Mutating a minibinder against a Bacteroidota N-acetyltransferase

The target is an N-acetyltransferase from Bacteroidota, or possibly one domain of it. The site lies mostly on its strands, with neighbouring loops and a helix, and mixes hydrophobic, polar and charged side chains.

Target sequence: MNFMDQEIIVNEEENQFELELPQGLALIAYEMDGKTMSILHTEVPEGVEGQGIGSQLAKYALEYARKNHLKVKNYCRFVQVFLRRHPEYKDIIVQ

Starting binder, 63 residues: MDELYKKFSRPMELLGGMPDLEMLEVLMNLVDAIVPDEEDRDDVKDFVVLKIIERIKEKRRQQ

A model of the two together, with the target as the first chain:
């Protein structure tokens, strides 16, 4: 089990998946429309890029959508790159 | 970059009564239609998404 997965939270007030780090807040922003989650934006603090934090957030968000029977519409460039490397999530992606 | 911004500020103003996710979809399609370079398209799309997020958060603060 990845320790980081236990620290990622869902902030339903701000519609964000969040990971608090000493360097700042890493997040994926989303909006809900019925049973469709629109992923809008990913932020990773300076100083920790390239450490897989964005990928861990993307994985968490997509697994969250699958667990909650949601479809995902992706507008985020980072998550688009992630999805190209992880085609196992294509079944929940809508255009 | 000033020219790129100008191309999208007027459409965003004109569509201001549209639901935010619908506006996002329309603007994404517009970028695909009028911005020929792939890297520029990606940059403009990132800008549009951030502006839509600003609009959503502003509406949330007013509630």
């Amino acid at each position: 089990m990845n320790f980081m997965d236990q620290e990622i939270i869902v902030n339903e007030e701000e519609n964000q998946f969040e990971l608090e780090l000493p360097q700042g807040l890493a997040l994926i922003a989303y909006e809900m429309d019925g049973k469709t989650m629109s992923i809008l934006h990913t932020e990773v603090p300076e100083g920790v890029e390239g450490q897989g934090i964005g990928s861990q957030l993307a994985k968490y968000a997509l697994e969250y959508a699958r667990k909650n029977h949601l479809k995902v519409k992706n507008y985020c460039r980072f998550v688009q790159v992630f999805l190209r490397r992880h085609p196992e999530y294509k079944d929940i992606i809508v255009q | 970059m000033d020219e790129l911004y100008k191309k999208f500020s007027r459409p965003m103003e004109l569509l201001g009564g549209m639901p935010d996710l619908e506006m996002l979809e329309v603007l994404m399609n517009l970028v695909d239609a009028i911005v020929p370079d792939e890297e520029d398209r990606d940059d403009v799309k990132d800008f549009v998404v951030l502006k839509i997020i600003e609009r959503i958060k502003e509406k949330r603060r007013q509630q």

The binder's helices 2 and 3 cover target Leu40, His41 and Tyr75 and meet the charged Glu31, Lys73 and Arg77. All structures and binding effects here are computed predictions, not experimental findings. Each trial mutates the running best binder, and only improvements carry forward.

1. Gain, loss or no change from mutating leucine 21 to phenylalanine? A predicted loss. Leu21, on helix 2, rests against target Glu31 and Ser38. The variant has no reliable modelled position, so crowding by the larger ring is only a guess.

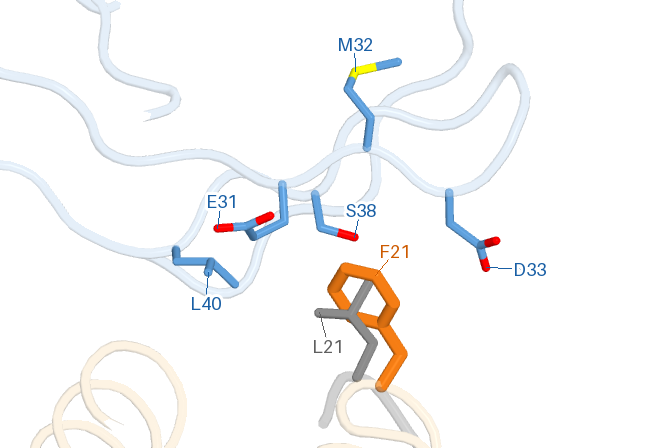
Leucine 21 to phenylalanine, with the old side chain gray, the new one orange, and target residues including Glu31 and Ser38 blue. Throughout, dashed lines are the polar contacts of just the one model drawn; the text goes by what most predictions agree on, which may be fewer bonds.

2. Before I order isoleucine 56 to glutamine, does it hurt binding? Yes, predicted binding suffers. Ile56, on helix 3, leans on target Glu31. A long polar side chain may suit this spot poorly, though the variant cannot be placed with confidence.

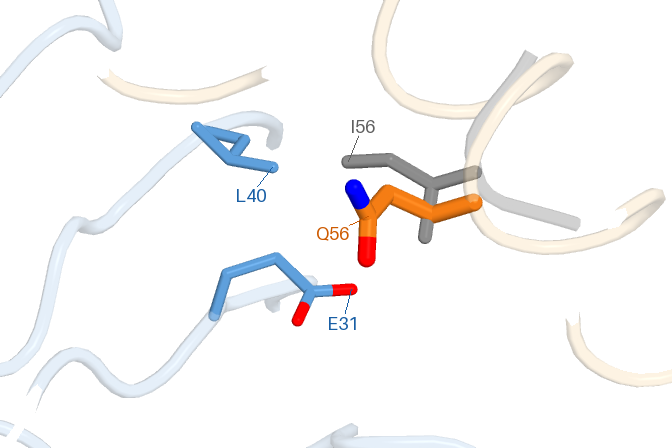
Isoleucine 56 to glutamine, beside target Glu31 and Leu40.

3. Does valine 49 to isoleucine give better affinity than the running best has? Yes, better predicted affinity. This helix 3 residue keeps its contact with target Leu40 and now reaches Tyr75, suggesting that the extra carbon fills hydrophobic space between them. Ile49 carries forward.

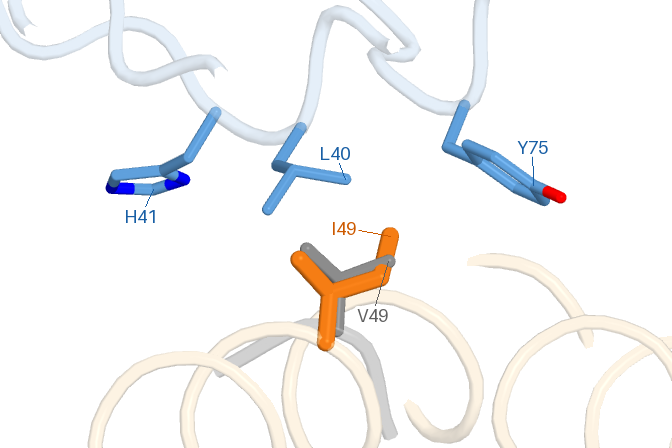
Valine 49 to isoleucine, with target Leu40, His41 and Tyr75.

4. Would a variant with leucine 21 to histidine, glutamate 25 to asparagine and lysine 57 to asparagine bind more weakly or more strongly? Far more weakly, by prediction. In the running best, Glu25 on helix 2 forms a salt bridge with target Lys73 and a hydrogen bond to Tyr75, while Lys57 on helix 3 does likewise with target Glu14 and Gln16. Removing both charges and a hydrophobic leucine probably adds up, but no dependable pose emerges.

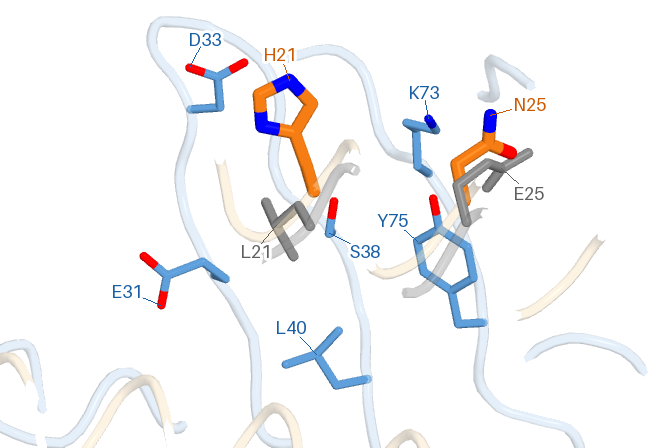
Leucine 21 to histidine and glutamate 25 to asparagine, near target Glu31, Ser38, Lys73 and Tyr75.

5. Gain, loss or no change from isoleucine 49 to leucine with lysine 57 to histidine? A large predicted loss. Leucine branches differently and touches target Leu40 but misses Tyr75, while the shorter, mostly neutral histidine finds no lasting partner. Binder Glu25, Asp43 and Leu50 also lose contacts, and neither mutation can be blamed alone.

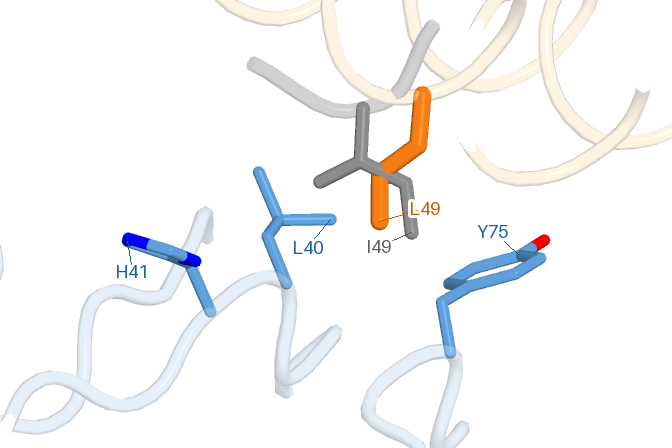
Isoleucine 49 to leucine, with target Leu40, His41 and Tyr75.

6. Before I order lysine 7 to arginine, phenylalanine 47 to tyrosine and isoleucine 49 to threonine, do they hurt binding? Yes, it is expected to suffer. Binder positions 7 (helix 1) and 47 (helix 3) have no stable target contact before or after. The smaller, polar Thr49 keeps target Leu40 but loses Tyr75, a plausible though unisolated cause.

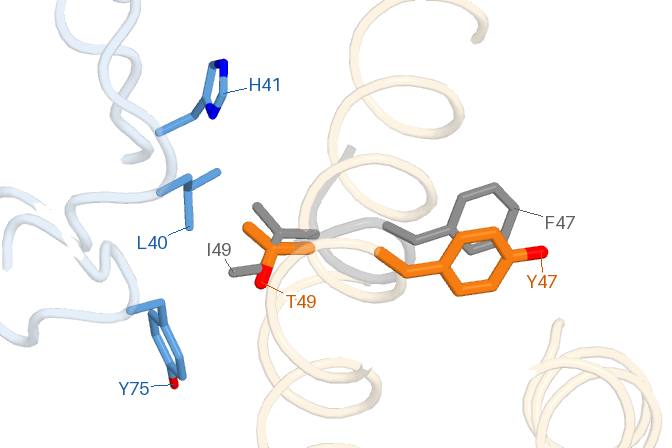
Isoleucine 49 to threonine and phenylalanine 47 to tyrosine, with target Leu40 and Tyr75.

7. Do aspartate 42 to lysine, leucine 50 to arginine and isoleucine 56 to valine give better affinity? No, poorer predicted affinity. All sit on helix 3. Asp42 packs against target Arg77 and makes a backbone hydrogen bond to it, whereas lysine keeps the packing but brings a potentially repulsive positive charge. Binder Asp43 loses its bridge to that arginine, and Arg50 gives up leucine's contact with target His41. Val56 still meets target Glu31.

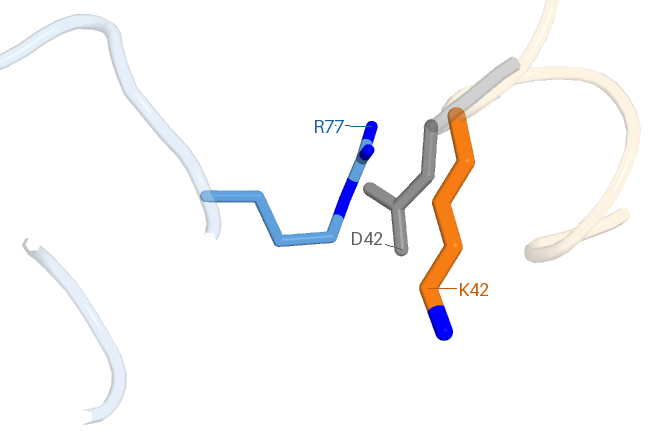
Aspartate 42 to lysine, beside target Arg77.

8. Would aspartate 42 to threonine, aspartate 46 to asparagine and arginine 60 to alanine make binding weaker or stronger? Far weaker, in the model. Thr42 only grazes target Arg77, which also loses its salt bridges from binder positions 43 and 46. Farther along helix 3, Ala60 cannot replace arginine's bridge to target Glu31. Losing charge pairs at both ends likely explains the drop.

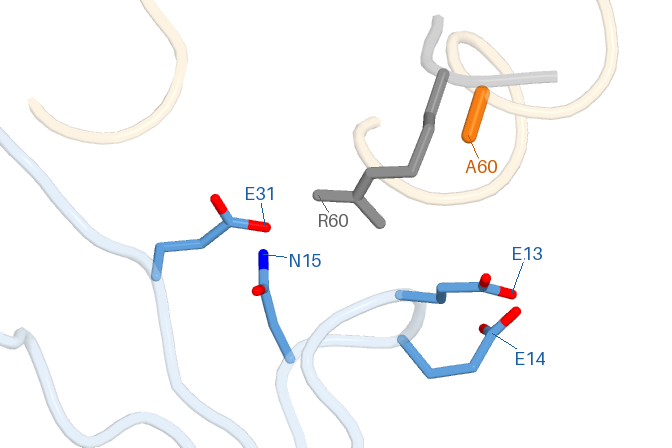
Arginine 60 to alanine, near target Glu13, Glu14, Asn15 and Glu31.

9. Gain, loss or no change from leucine 24 to tryptophan with isoleucine 49 to tryptophan? A large computed loss. Leu24 on helix 2 and Ile49 both nestle against target Tyr75. Two bulky rings may overfill that space, although the variant's placement is uncertain.

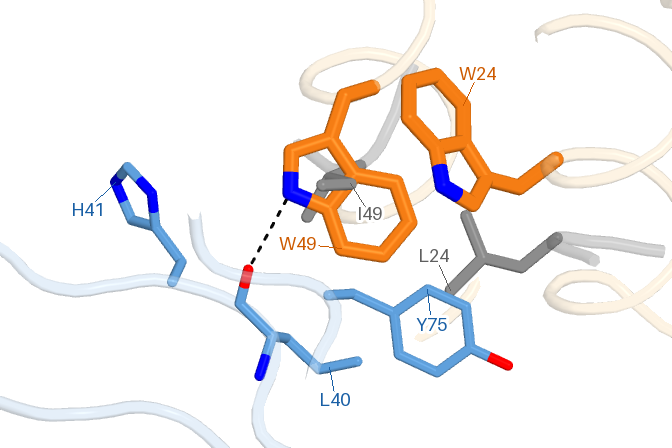
Leucine 24 and isoleucine 49 to tryptophan, with target Leu40, His41 and Tyr75.

10. Before methionine 28 to isoleucine, aspartate 43 to tryptophan and isoleucine 53 to arginine go on the order sheet, do they hurt binding? No, they are predicted to be essentially neutral. Ile28 on helix 2 stays against target Tyr75. On helix 3, Trp43 loses the bridge to target Arg77, while Arg53 keeps target Leu40 and trades His41 for Ala29 and a hydrogen bond to Gln16. The new contacts may offset the losses, but the running best stands.

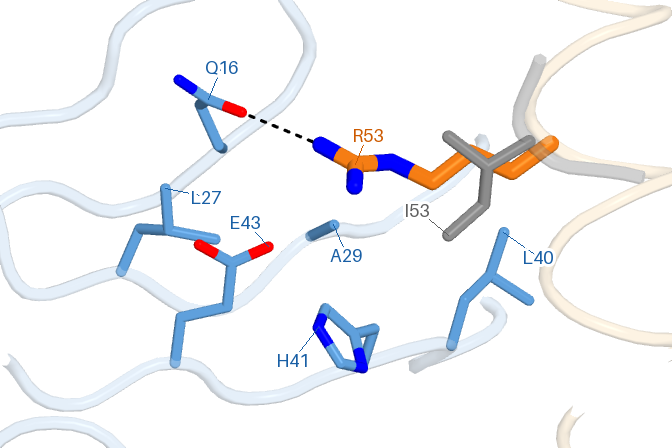
Isoleucine 53 to arginine, among target Gln16, Ala29, Leu40 and His41.

11. Do valine 31 to alanine and aspartate 42 to leucine give better affinity? Yes, better modelled affinity. Binder position 31, on helix 2, has no lasting target contact either way, and Leu42 keeps aspartate's packing and backbone hydrogen bond with target Arg77. Leucine may suit the arginine's hydrocarbon stem, but the unchanged contacts do not explain the gain. Both mutations carry forward.

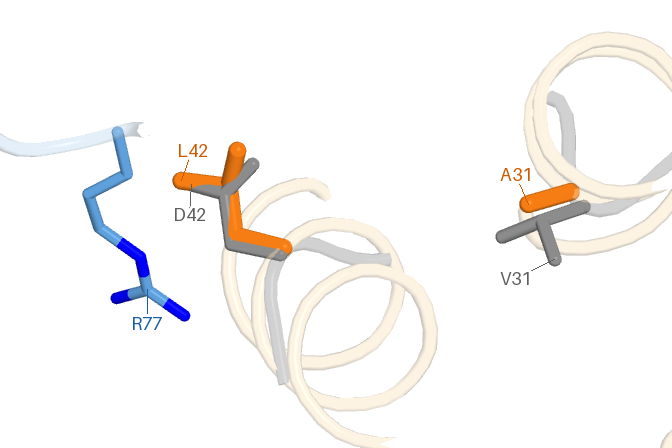
Aspartate 42 to leucine and valine 31 to alanine, with target Arg77.

12. Would leucine 42 to tyrosine with lysine 57 to glutamine make binding weaker or stronger? Weaker, the prediction says. Tyr42 preserves the contacts with target Arg77. Neutral Gln57 loses the bridge to target Glu14 and only brushes Gln16, making it the likelier cause.

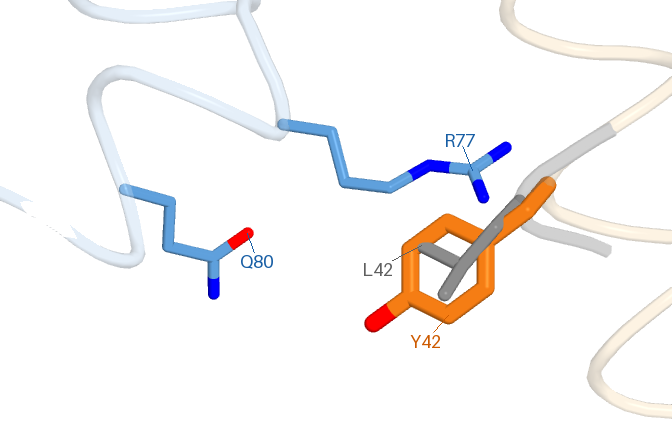
Leucine 42 to tyrosine, beside target Arg77 and Gln80.

13. Gain, loss or no change from leucine 21 to methionine, glutamate 25 to aspartate and aspartate 43 to leucine? Essentially no predicted change. Flexible Met21 keeps target Glu31 and exchanges Ser38 for Leu40 and Tyr75. Asp25, still acidic, holds target Lys73 and Tyr75, while Leu43 drops the bridge to target Arg77. None is kept.

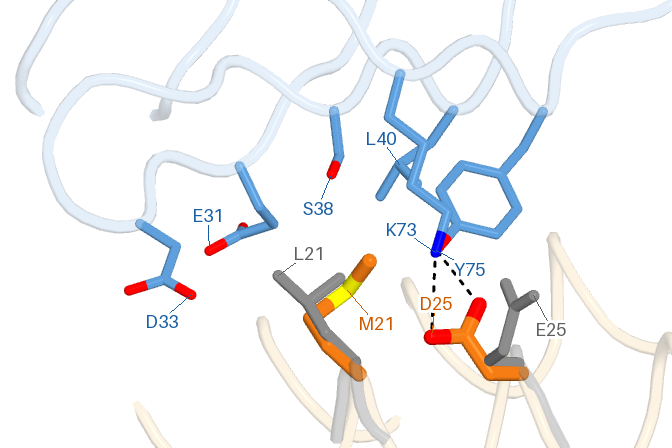
Leucine 21 to methionine and glutamate 25 to aspartate, near target Glu31, Leu40, Lys73 and Tyr75.

14. Before I order lysine 57 to arginine, does it hurt binding? No, the computed effect is about neutral. Arginine keeps the hydrogen bond to target Gln16 without the bridge to Glu14, suggesting that this bond and a positive charge suffice. Lys57 stays.

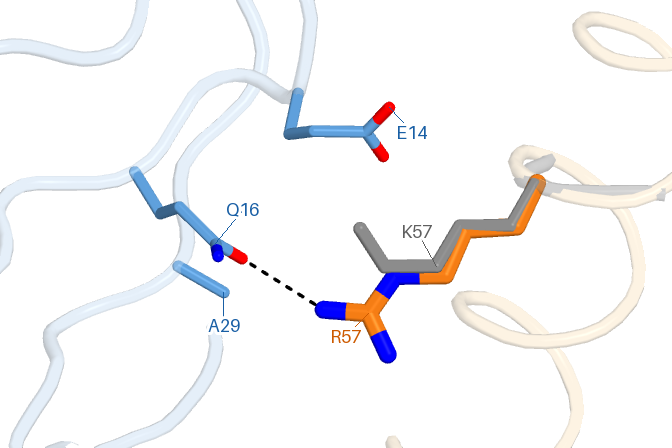
Lysine 57 to arginine, with target Glu14, Gln16 and Ala29.

15. Do proline 11 to alanine, leucine 14 to alanine and isoleucine 56 to alanine give better affinity? Yes, predicted affinity improves. Ala56 still touches target Glu31, and binder Arg60 gains packing against target Asn15 and hydrogen bonds to the Glu13 and Glu14 backbone. Target Arg77 loses its hydrogen bond from binder Leu42 and its bridge from Asp43. The smaller Ala56 may let helix 3 settle differently. Binder positions 11 and 14 lack stable target contacts, though removing proline could steady helix 1. All three carry forward, with the credit unresolved.

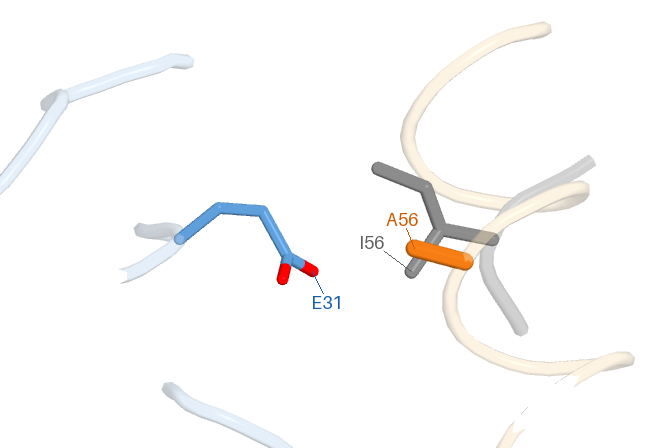
Isoleucine 56 to alanine, beside target Glu31.

16. Would the aspartate 43 to asparagine variant bind more weakly or more strongly? Probably neither, as the predictions are roughly equal. Asp43 now has no regular target partner and asparagine only skims target Arg77, so this charge seems dispensable. The running best stands.

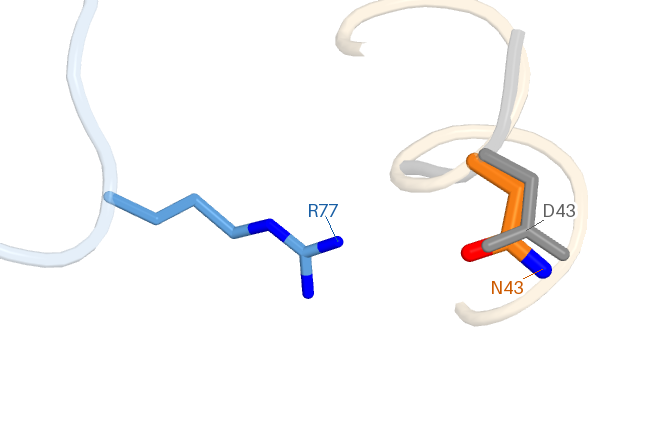
Aspartate 43 to asparagine, near target Arg77.

17. Gain, loss or no change from leucine 24 to aspartate with lysine 57 to methionine? A large predicted loss. Aspartate puts a charge where leucine meets the ring of target Tyr75, and methionine cannot reproduce lysine's polar bonds to target Glu14 and Gln16. Both could be costly, but there is no trustworthy pose to check.

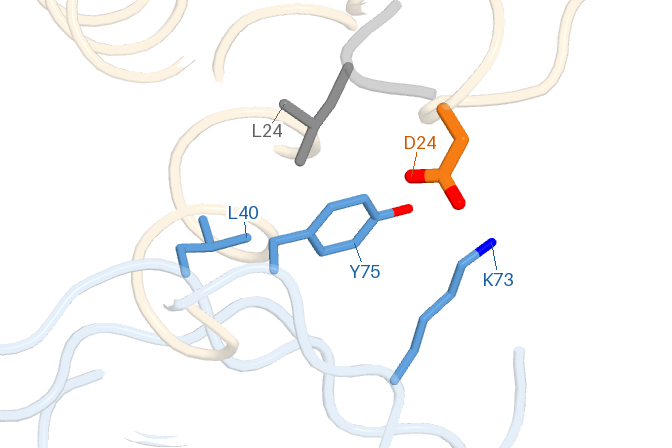
Leucine 24 to aspartate, laid onto the earlier design's pose, with target Leu40, Lys73 and Tyr75.

18. Before I order glutamate 25 to tryptophan, aspartate 46 to tyrosine and alanine 56 to arginine, do they hurt binding? Yes, predicted binding suffers badly. Trp25 loses the bridge to target Lys73, and Tyr46 replaces the bridge to target Arg77 with packing. Arg56 leaves target Glu31 for a hydrogen bond to the Glu14 backbone, and binder Lys57 gains a bridge to target Glu43. These gains apparently fall short, especially as binder Leu21, Leu42 and Leu50 also lose contacts.

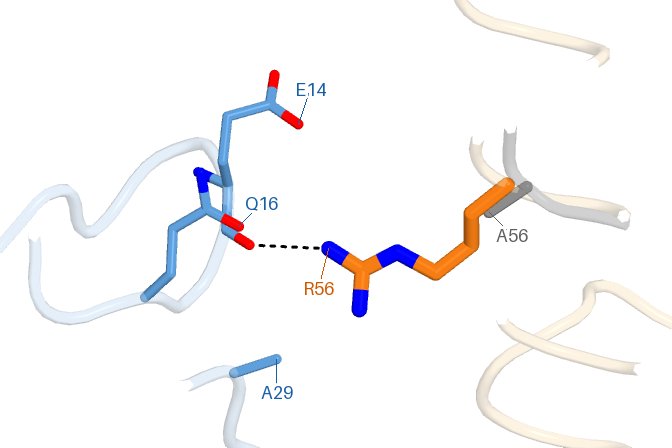
Alanine 56 to arginine, with the old binder laid onto the new pose, near target Glu14, Gln16 and Ala29.

The overall best comes from trial 15 and is predicted to bind far better than the start. It carries Ile49, Leu42 and new alanines at positions 11, 14, 31 and 56.

Final binder: MDELYKKFSRAMEALGGMPDLEMLEVLMNLADAIVPDEEDRLDVKDFVILKIIERAKEKRRQQ

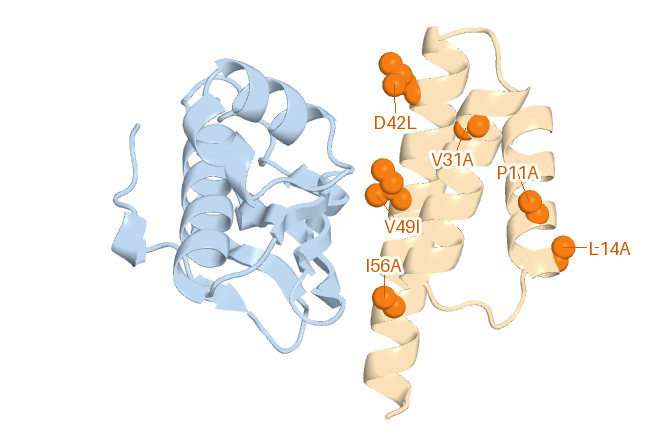
The final complex, with the target pale blue, the binder pale orange and side chains that differ from the start as orange spheres.

The predictions favor a hydrophobic centre of moderately sized side chains. Binder Leu24 and Met28 cover target Tyr75, binder Leu50 and Ile53 cover the target's Leu40 and His41 patch, and binder Ile49 spans target Leu40 and Tyr75. At the edges, they favor leucine or perhaps methionine at binder position 21, leucine at 42 and a small residue at 56.

They also favor complementary charges: acids at binder positions 25 and 46 for target Lys73 and Arg77, lysine or arginine at 57 near target Glu14 and Gln16, and arginine at 60 for target Glu31. Binder position 43 appears tolerant. They disfavor stripping those charge pairs, phenylalanine at 21 and glutamine at 56. Judging only from combined mutations, they also disfavor lysine at 42, aspartate or tryptophan at 24, and leucine, threonine or tryptophan at 49.